Biochemist: A valine sits at the very tip of our target, a carrier domain-containing protein from Actinomycetes. How does the starting antibody Fv meet it?

The target: MTAPALDDWLAEKIAGYLSVTPESVDRDRSLADYGLDSVYAVTLCGEIEDEFGLVVEPTLAWDHPTVNAMSDHLETLLGSGV

The starting design: VH: QVQLQESGPGLVKPSETLSLTCTVSGGSVSDSEYSWGWIRQPPGKGLEWIGSIAQNGYTFYNPSLKSRVTISVDTSKNQFSLKMNSMTAADTAVYYCARIEVLSSPDDPGRLFAVLDYWGQGTLVTVSS VL: QSALTQPPSVSGAPGQRVAISCTGSSANIGSGRGVHWYQQLPRTAPKLLIYGNSNRLSGVPDRFSGSQSGTSASLVITGLQPEDEADYFCQSRDRSLRAAVFGTGTKVTVL

The two are predicted to dock like this:
């Protein structure tokens, strides 16, 4: 089984919330500029915790406001961010 | 003591896919404390990060290589692997596998560093017609 | 791919002090994610010596020390020994590249 890239997983989640395709998500654009609201931000935190077994700050989407920034942060939380 | 050993072909033709495997001994590739990474070093040049696979099976790639790279784990063989598509002469390098460990700062235990604590001996991959 | 800058070589007689600089940018060394140092003896795998700027790994002699200031780091070897002859690489994480970046490497020669 091929292991998924985490930034791709995040882009798919964000695309789902915004009802767009994952390919159309600019991974360096602010999620607030896409209109990601606080309900989706909290929902995303829950999905990350369930999927990765991590504990994340409820402010994740504001502290790391792009797909790429969030992926970098999760990489460090998983202990892979050399 | 953990040991890592790379294996795979030493010669790859241009445009073909490199496939390397790292065998872990003295430890488990599925140990929840560790991640596993790949690094390369072109002859006479510096080290370049390729990517890693975390303990939960998710992967992280150097963005400059992401379009061509896949890292995977085979827990039944205690191995992790690197696939790199579309090889060119610029990809000629010694390829290393390594373990990623999280260490704390003695002065501030909440400050954590992910480090490459055990490396394989490396395997030279030459891309040539 | 960006690299951290190191001198290509330094040398010293046994017992002397050598210093290896590692120069980066605000995106890597200056971002506070820690600088790590690796020793690579001839025809062997790299070995971690120092992590998080200044923390020696267990079993590393205290004649090895590391420091970081601003966008630069330094590895110092005091009391130089013949077995210290090796290549030394610094490494940091770069927040812009979202990847580990390594130094260009320094060959230490013991005279």
């Amino acid at each position: 089984m091929t292991a998924p890239a985490l930034d791709d997983w995040l882009a798919e989640k964000i695309a789902g919330y915004l009802s767009v395709t994952p390919e159309s998500v600019d991974r360096d654009r602010s999620l607030a500029d896409y209109g990601l609201d606080s309900v989706y931000a909290v929902t995303l935190c829950g999905e990350i915790e369930d999927e990765f077994g991590l504990v994340v700050e409820p402010t994740l989407a504001w502290d790391h406001p792009t797909v790429n920034a969030m992926s970098d942060h999760l990489e460090t939380l998983l202990g892979s961010g050399v | 003591q953990v040991q890592l050993q790379e294996s795979g072909p030493g010669l790859v033709k241009p445009s073909e896919t490199l496939s390397l495997t790292c065998t872990v001994s003295g430890g488990s590739v599925s140990d929840s404390e560790y991640s596993w990474g790949w690094i390369r070093q072109p002859p006479g040049k510096g080290l370049e990060w390729i990517g890693s696979i975390a303990q939960n099976g998710y992967t992280f790639y150097n963005p400059s290589l992401k379009s061509r790279v896949t890292i995977s784990v085979d827990t039944s063989k205690n191995q992790f692997s690197l696939k790199m598509n579309s090889m060119t002469a610029a990809d000629t390098a010694v390829y290393y596998c390594a373990r990623i460990e999280v260490l704390s700062s003695p002065d501030d235990p909440g400050r954590l560093f992910a480090v490459l604590d055990y490396w394989g001996q490396g395997t030279l991959v030459t891309v040539s017609s | 791919q960006s690299a951290l800058t190191q001198p290509p070589s330094v040398s010293g007689a046994p017992g002397q002090r050598v210093a290896i600089s590692c120069t980066g940018s605000s995106a890597n060394i200056g971002s506070g994610r820690g600088v790590h140092w690796y020793q690579q003896l001839p025809r062997t795998a790299p070995k971690l010596l120092i992590y998080g700027n200044s923390n020696r790994l267990s079993g590393v002699p205290d004649r090895f020390s590391g420091s970081q200031s601003g966008t630069s780091a330094s590895l110092v070897i005091t009391g130089l020994q013949p077995e210290d002859e090796a290549d030394y690489f610094c490494q940091s994480r770069d927040r812009s590249l979202r990847a580990a970046v390594f130094g260009t490497g320094t060959k230490v020669t013991v005279l």

Structural biologist: That valine, target Val82, nestles between the heavy and light chains. Heavy-chain CDR2 lies along the target's N-terminal segment, and light-chain arginines face target Asp72 and Glu75. Numbering runs sequentially along each chain, without an antibody scheme. All structures and outcomes here are computed rather than measured.

Biochemist: The first trial puts tyrosine in place of heavy-chain Ser52 and histidine in place of heavy-chain Ile53. Is that a predicted improvement or a regression?

Structural biologist: A large predicted regression. Originally, the serine just grazes target Glu75 and Ser80, and the isoleucine target Ala3. The variant has no reliable pose, so crowding by the rings is only a guess. The starting design remains the current lead.

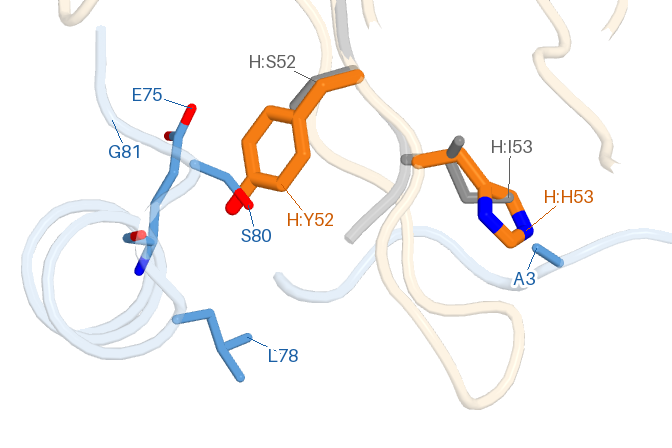
Heavy-chain Tyr52 and His53 overlaid on the earlier pose near target Ala3, Glu75 and Ser80, with old side chains gray, new ones orange and target residues blue. Dashes in these pictures mark polar contacts in a single prediction; a bond that most other predictions lack is treated as absent in the text.

Biochemist: Would threonine in place of heavy-chain Gly57, with methionine in place of light-chain Ala100, be expected to mature affinity?

Structural biologist: No, predicted affinity erodes sharply. The glycine skims target Ala3 and Pro4, and the alanine rests against target Val82. No convincing complex emerges, perhaps because one or both positions lack room.

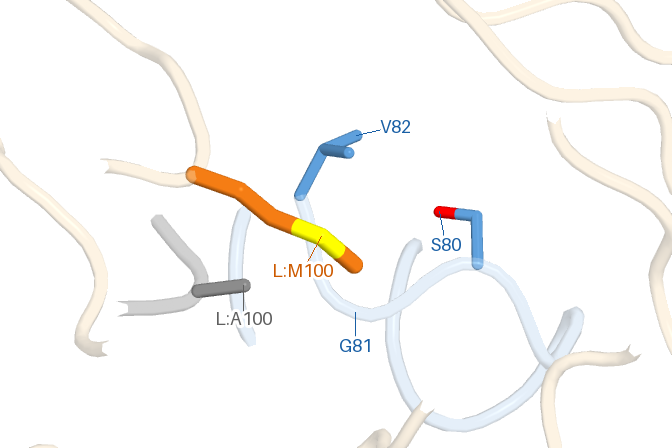
Methionine in place of light-chain Ala100, with target Ser80, Gly81 and Val82.

Biochemist: Does proline in place of heavy-chain Thr59, with methionine in place of heavy-chain Ile100, leave modelled binding intact?

Structural biologist: No, it is predicted to impair binding severely. The threonine pairs backbone to backbone with target Pro4 and Leu6, while the isoleucine touches target Val82. Proline lacks an amide hydrogen and could break that pairing, but there is no trustworthy pose to check.

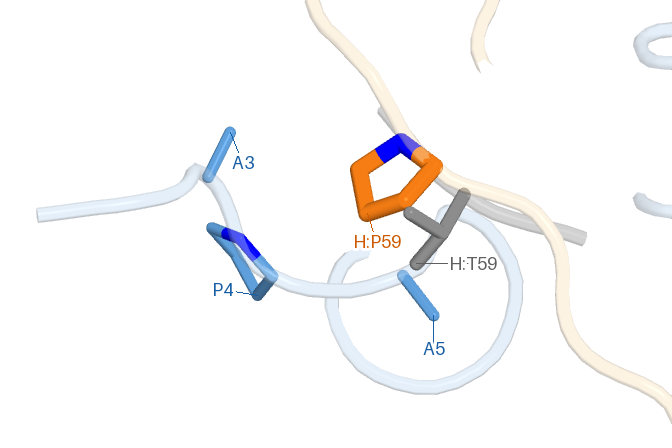
Proline in place of heavy-chain Thr59, with target Ala3, Pro4 and Ala5.

Biochemist: Would predicted binding weaken with phenylalanine in place of heavy-chain Tyr58 and threonine in place of heavy-chain Val102?

Structural biologist: No, comparable binding is predicted, and neither is kept. The ring loses its hydrogen bond to target Glu51 but retains its packing, including against target Pro4, Trp9 and Phe52. The threonine loosens contact with target Gly79. The tyrosine hydroxyl seems dispensable here.

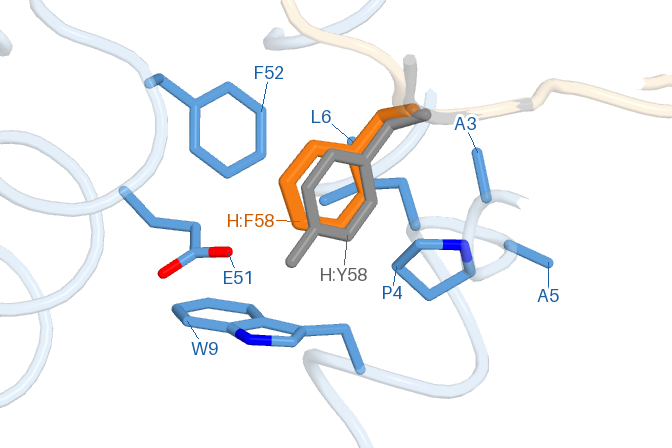
Phenylalanine in place of heavy-chain Tyr58, with target Pro4, Trp9, Glu51 and Phe52.

Biochemist: Is glutamate in place of heavy-chain Ser104, with asparagine in place of heavy-chain Leu116, a step forward or back?

Structural biologist: A predicted step forward, and both enter the current lead. Asparagine keeps leucine's contact with target Val82 and adds a hydrogen bond to its backbone. Neither serine nor glutamate steadily touches the target. The pose also shifts, letting heavy-chain Ser35 and Ser52 bond to the backbone of target Leu78 and Gly79, so the gain may be distributed.

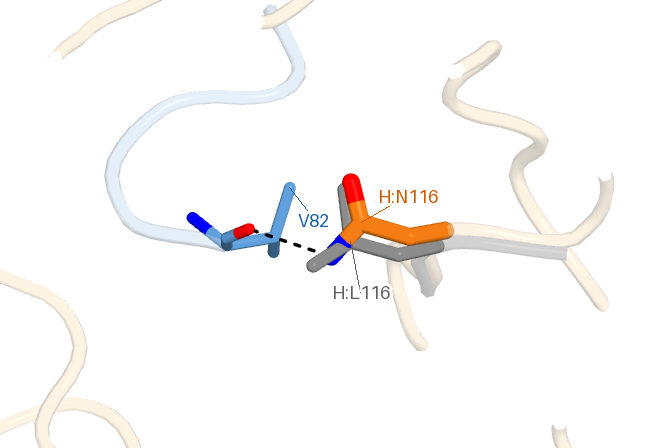
Asparagine in place of heavy-chain Leu116 beside target Val82, with the old binder overlaid on the new pose.

Biochemist: Would threonine in place of heavy-chain Phe113 and tyrosine in place of light-chain Arg33 be predicted to mature affinity?

Structural biologist: No, computed affinity stays flat, and the current lead stands. The phenylalanine's faint touch on target Thr76 disappears. Tyrosine trades arginine's salt bridges with target Asp72 and Glu75 for a hydrogen bond to that aspartate, which may partly compensate.

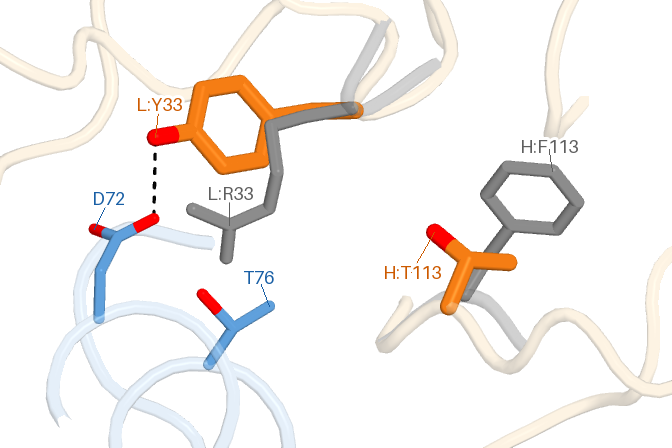
Light-chain Tyr33 and heavy-chain Thr113 with target Asp72 and Thr76, the old binder overlaid on the new pose.

Biochemist: Does modelled binding hold up with leucine in place of heavy-chain Asn116 and tyrosine in place of light-chain Arg33?

Structural biologist: No, predicted binding weakens. Leucine still touches target Val82 but cannot bond to its backbone through the side chain, tyrosine again forfeits the salt bridges, and the pose shifts. The cost may belong to the combination rather than either replacement.

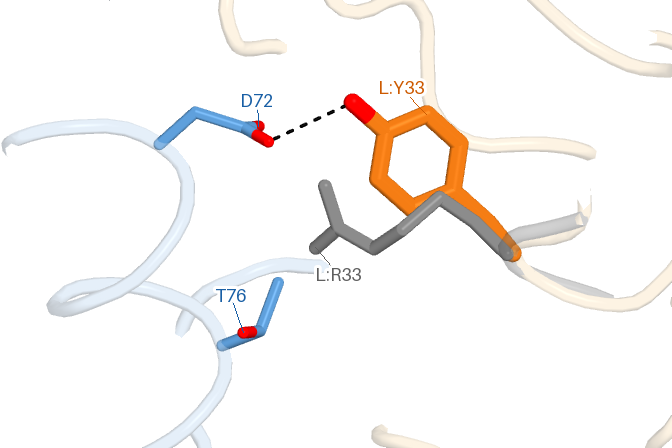
Tyrosine in place of light-chain Arg33 with target Asp72 and Thr76, the old binder overlaid on the new pose.

Biochemist: Is poorer binding expected from threonine in place of heavy-chain Ser52 and arginine in place of heavy-chain Ala114?

Structural biologist: Yes, far poorer binding is expected. The serine bonds to the backbone of target Gly79, and the alanine lies against target Thr76. Both spots may be too tight for extra bulk, though the variant cannot be placed reliably.

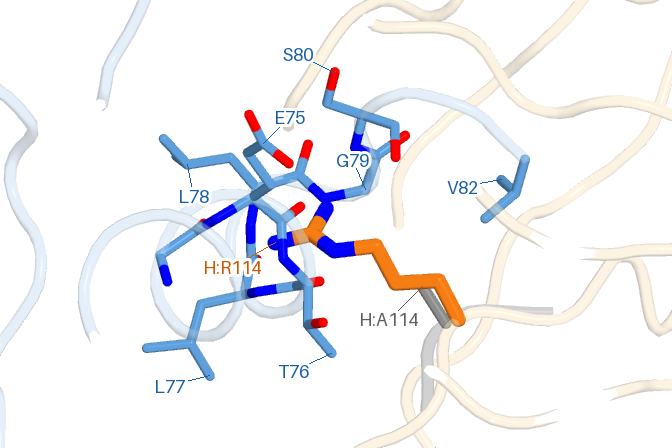
Arginine in place of heavy-chain Ala114, overlaid on the earlier pose near target Thr76, Gly79 and Val82.

Biochemist: Is leucine in place of heavy-chain Thr59, with methionine in place of heavy-chain Phe60, an improvement or a regression?

Structural biologist: A predicted regression. Leucine keeps the backbone pairing with target Ala3 but loses the hydrogen bonds to target Met1. Methionine retains target Ser80 while giving up the ring's contacts with target Ala3 and Leu78. Either could loosen the hold on the target's ends.

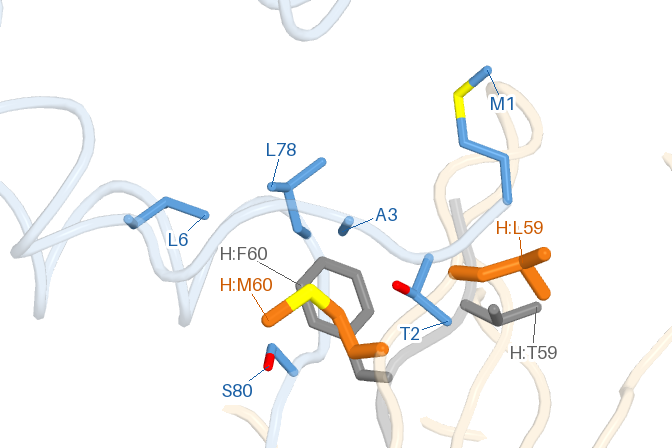
Heavy-chain Leu59 and Met60 with target Met1, Ala3, Leu78 and Ser80.

Biochemist: Would lysine in place of heavy-chain Ser35 and tryptophan in place of heavy-chain Leu112 be expected to mature affinity?

Structural biologist: No, modelled affinity is about level, so neither is adopted. Lysine moves the serine's hydrogen bond from the backbone of target Leu78 to that of Leu77, and lies along target Leu78 and Gly79. Tryptophan, like leucine, only brushes target His73 and Thr76. It looks like an even exchange.

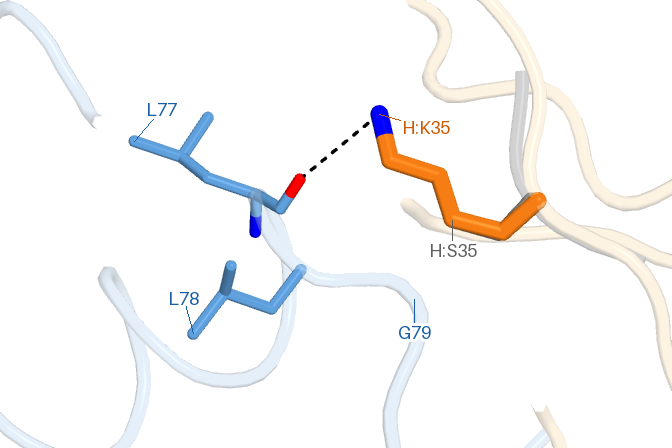
Lysine in place of heavy-chain Ser35, with target Leu77, Leu78 and Gly79.

Biochemist: Does tyrosine in place of heavy-chain Ile100, with threonine in place of heavy-chain Phe113, preserve computed binding?

Structural biologist: No, predicted binding suffers badly, with no dependable pose. The isoleucine sits against target Val82, whereas the phenylalanine hardly reaches target Thr76. That threonine is tolerated in an earlier trial, so I suspect tyrosine crowds the valine's pocket.

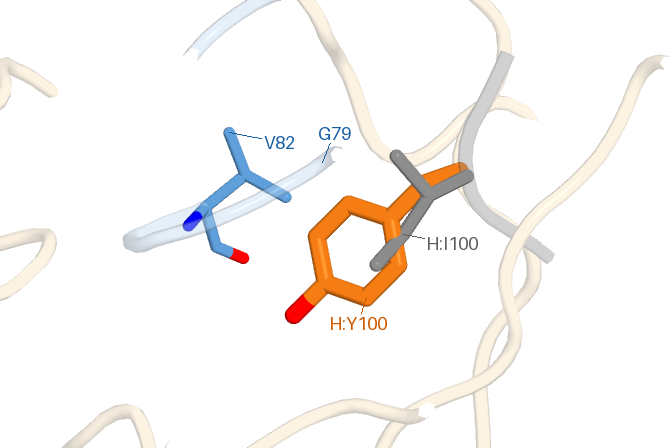
Tyrosine in place of heavy-chain Ile100, overlaid on the earlier pose near target Gly79 and Val82.

Biochemist: Is weaker binding predicted with leucine in place of both heavy-chain Phe113 and Ala114?

Structural biologist: Yes, much weaker binding is predicted, and no credible pose forms. Of the original pair, alanine makes the firmer contact with target Thr76. Both trials enlarging it fare badly, suggesting limited space, although neither isolates it.

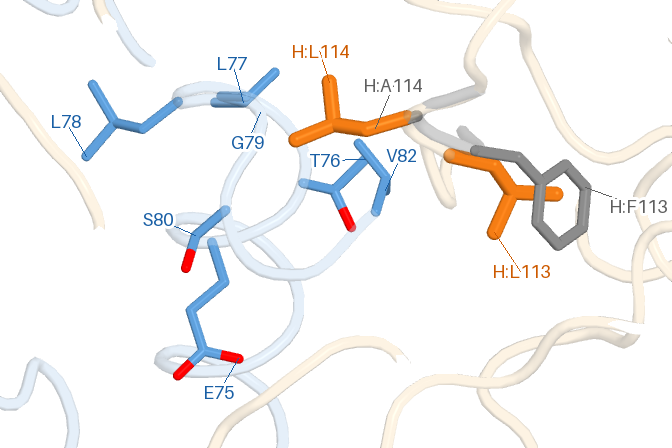
Heavy-chain Leu113 and Leu114 overlaid on the earlier pose near target Thr76, Gly79 and Val82.

Biochemist: Is aspartate in place of heavy-chain Glu101, with arginine in place of light-chain Ser31, a gain or a loss?

Structural biologist: A predicted gain, and both join the current lead. Where serine has no lasting contact, arginine forms a salt bridge with target Asp72. Light-chain Arg95 also picks up target Asp7 and Asn68. Charge complementarity is a plausible reason, though the heavy-chain replacement, without steady contact before or after, could help indirectly.

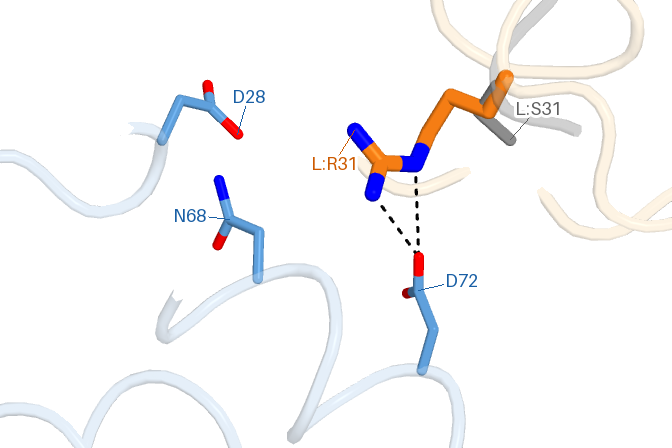
Arginine in place of light-chain Ser31, with target Asp28, Asn68 and Asp72.

Biochemist: Would phenylalanine in place of heavy-chain Tyr58 and arginine in place of heavy-chain Thr59 be predicted to mature affinity?

Structural biologist: No, computed affinity erodes. Phenylalanine loses the hydrogen bond to target Glu51 and contact with target Thr2. Arginine keeps the backbone pairing but drops threonine's additional bond to the backbone of target Met1. Phenylalanine is tolerated in the earlier pose, which tentatively points to the loss of threonine.

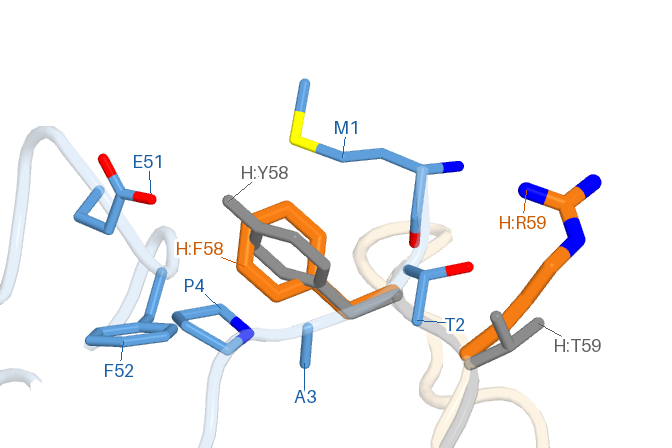
Heavy-chain Phe58 and Arg59 with target Met1, Thr2, Ala3, Glu51 and Phe52.

Biochemist: Does histidine in place of heavy-chain Ser35, with leucine in place of heavy-chain Tyr61, leave predicted binding intact?

Structural biologist: No, modelled binding is greatly impaired, and the pose is different. The serine's bond to target Leu78 gives way to histidine contacts with target Asp37, Val39 and Tyr40, while leucine loses tyrosine's contact with target Thr2. Since lysine can stand in for that serine, size alone doesn't explain it.

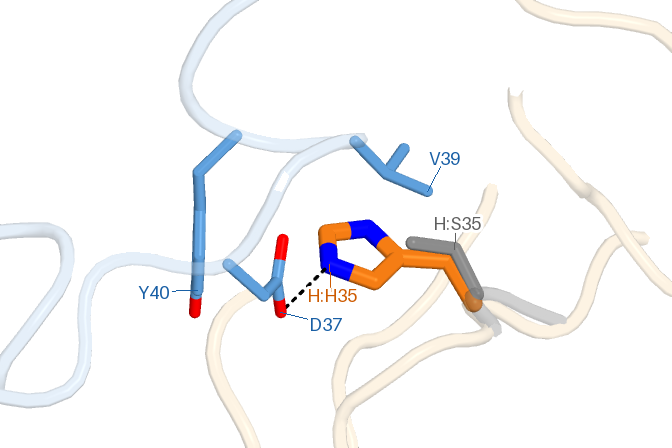
Histidine in place of heavy-chain Ser35 with target Asp37, Val39 and Tyr40, the old binder overlaid on the new pose.

Biochemist: Is poorer binding expected from isoleucine in place of heavy-chain Ser30 and leucine in place of heavy-chain Asn116?

Structural biologist: No, better binding is expected, and both are kept. Neither serine nor isoleucine makes steady contact. Leucine stays against target Val82 without the hydrogen bond, while heavy-chain Ile100 and Ala114 gain contact with target Gly79, and heavy-chain Val102 with target Thr76. That packing may outweigh lost hydrogen bonds. The same leucine appears in an earlier losing pair, so context seems to matter.

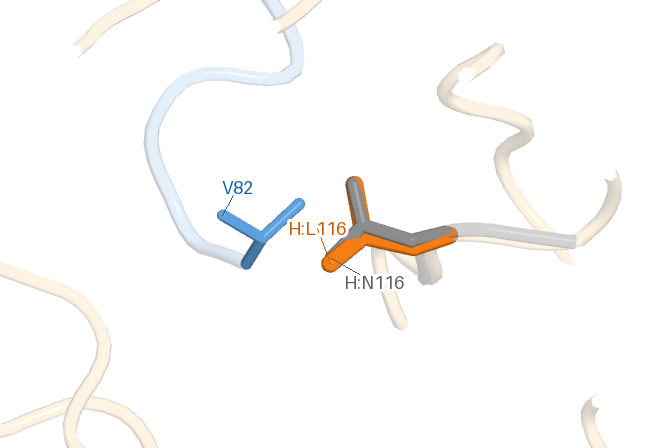
Leucine in place of heavy-chain Asn116, with target Val82.

Biochemist: Which design comes out best overall?

Structural biologist: That one, predicted to bind far better than the start. It carries heavy-chain Ile30, Asp101 and Glu104, plus light-chain Arg31.

Its sequence: VH: QVQLQESGPGLVKPSETLSLTCTVSGGSVIDSEYSWGWIRQPPGKGLEWIGSIAQNGYTFYNPSLKSRVTISVDTSKNQFSLKMNSMTAADTAVYYCARIDVLESPDDPGRLFAVLDYWGQGTLVTVSS VL: QSALTQPPSVSGAPGQRVAISCTGSSANIGRGRGVHWYQQLPRTAPKLLIYGNSNRLSGVPDRFSGSQSGTSASLVITGLQPEDEADYFCQSRDRSLRAAVFGTGTKVTVL

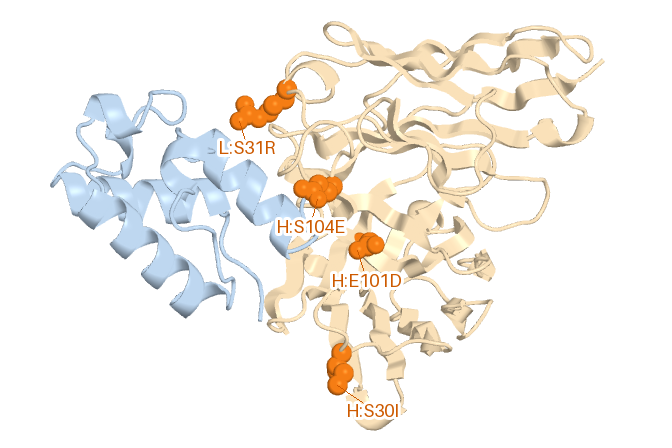
The whole final complex, target pale blue and binder pale orange, with side chains that differ from the start as orange spheres.

Biochemist: So what does this target want from a binder?

Structural biologist: The predictions favor a snug, mostly nonpolar pocket for target Val82, lined by heavy-chain Trp49, Ile100 and Ala114 and light-chain Ala100, with leucine or asparagine at heavy-chain position 116 depending on context. They favor heavy-chain Thr59 bonding along the target's N-terminal backbone, flanked by aromatic rings at heavy-chain positions 58 and 60. They also favor light-chain arginines at 31, 93, 95 and 98 facing target Asp7, Asp8, Asp72 and Glu75, while light-chain Arg33 appears more negotiable.

They discourage replacing heavy-chain Thr59 or Ile100, and enlarging heavy-chain Ser52, heavy-chain Ala114 or light-chain Ala100. Because every trial pairs replacements, each of these preferences remains an inference.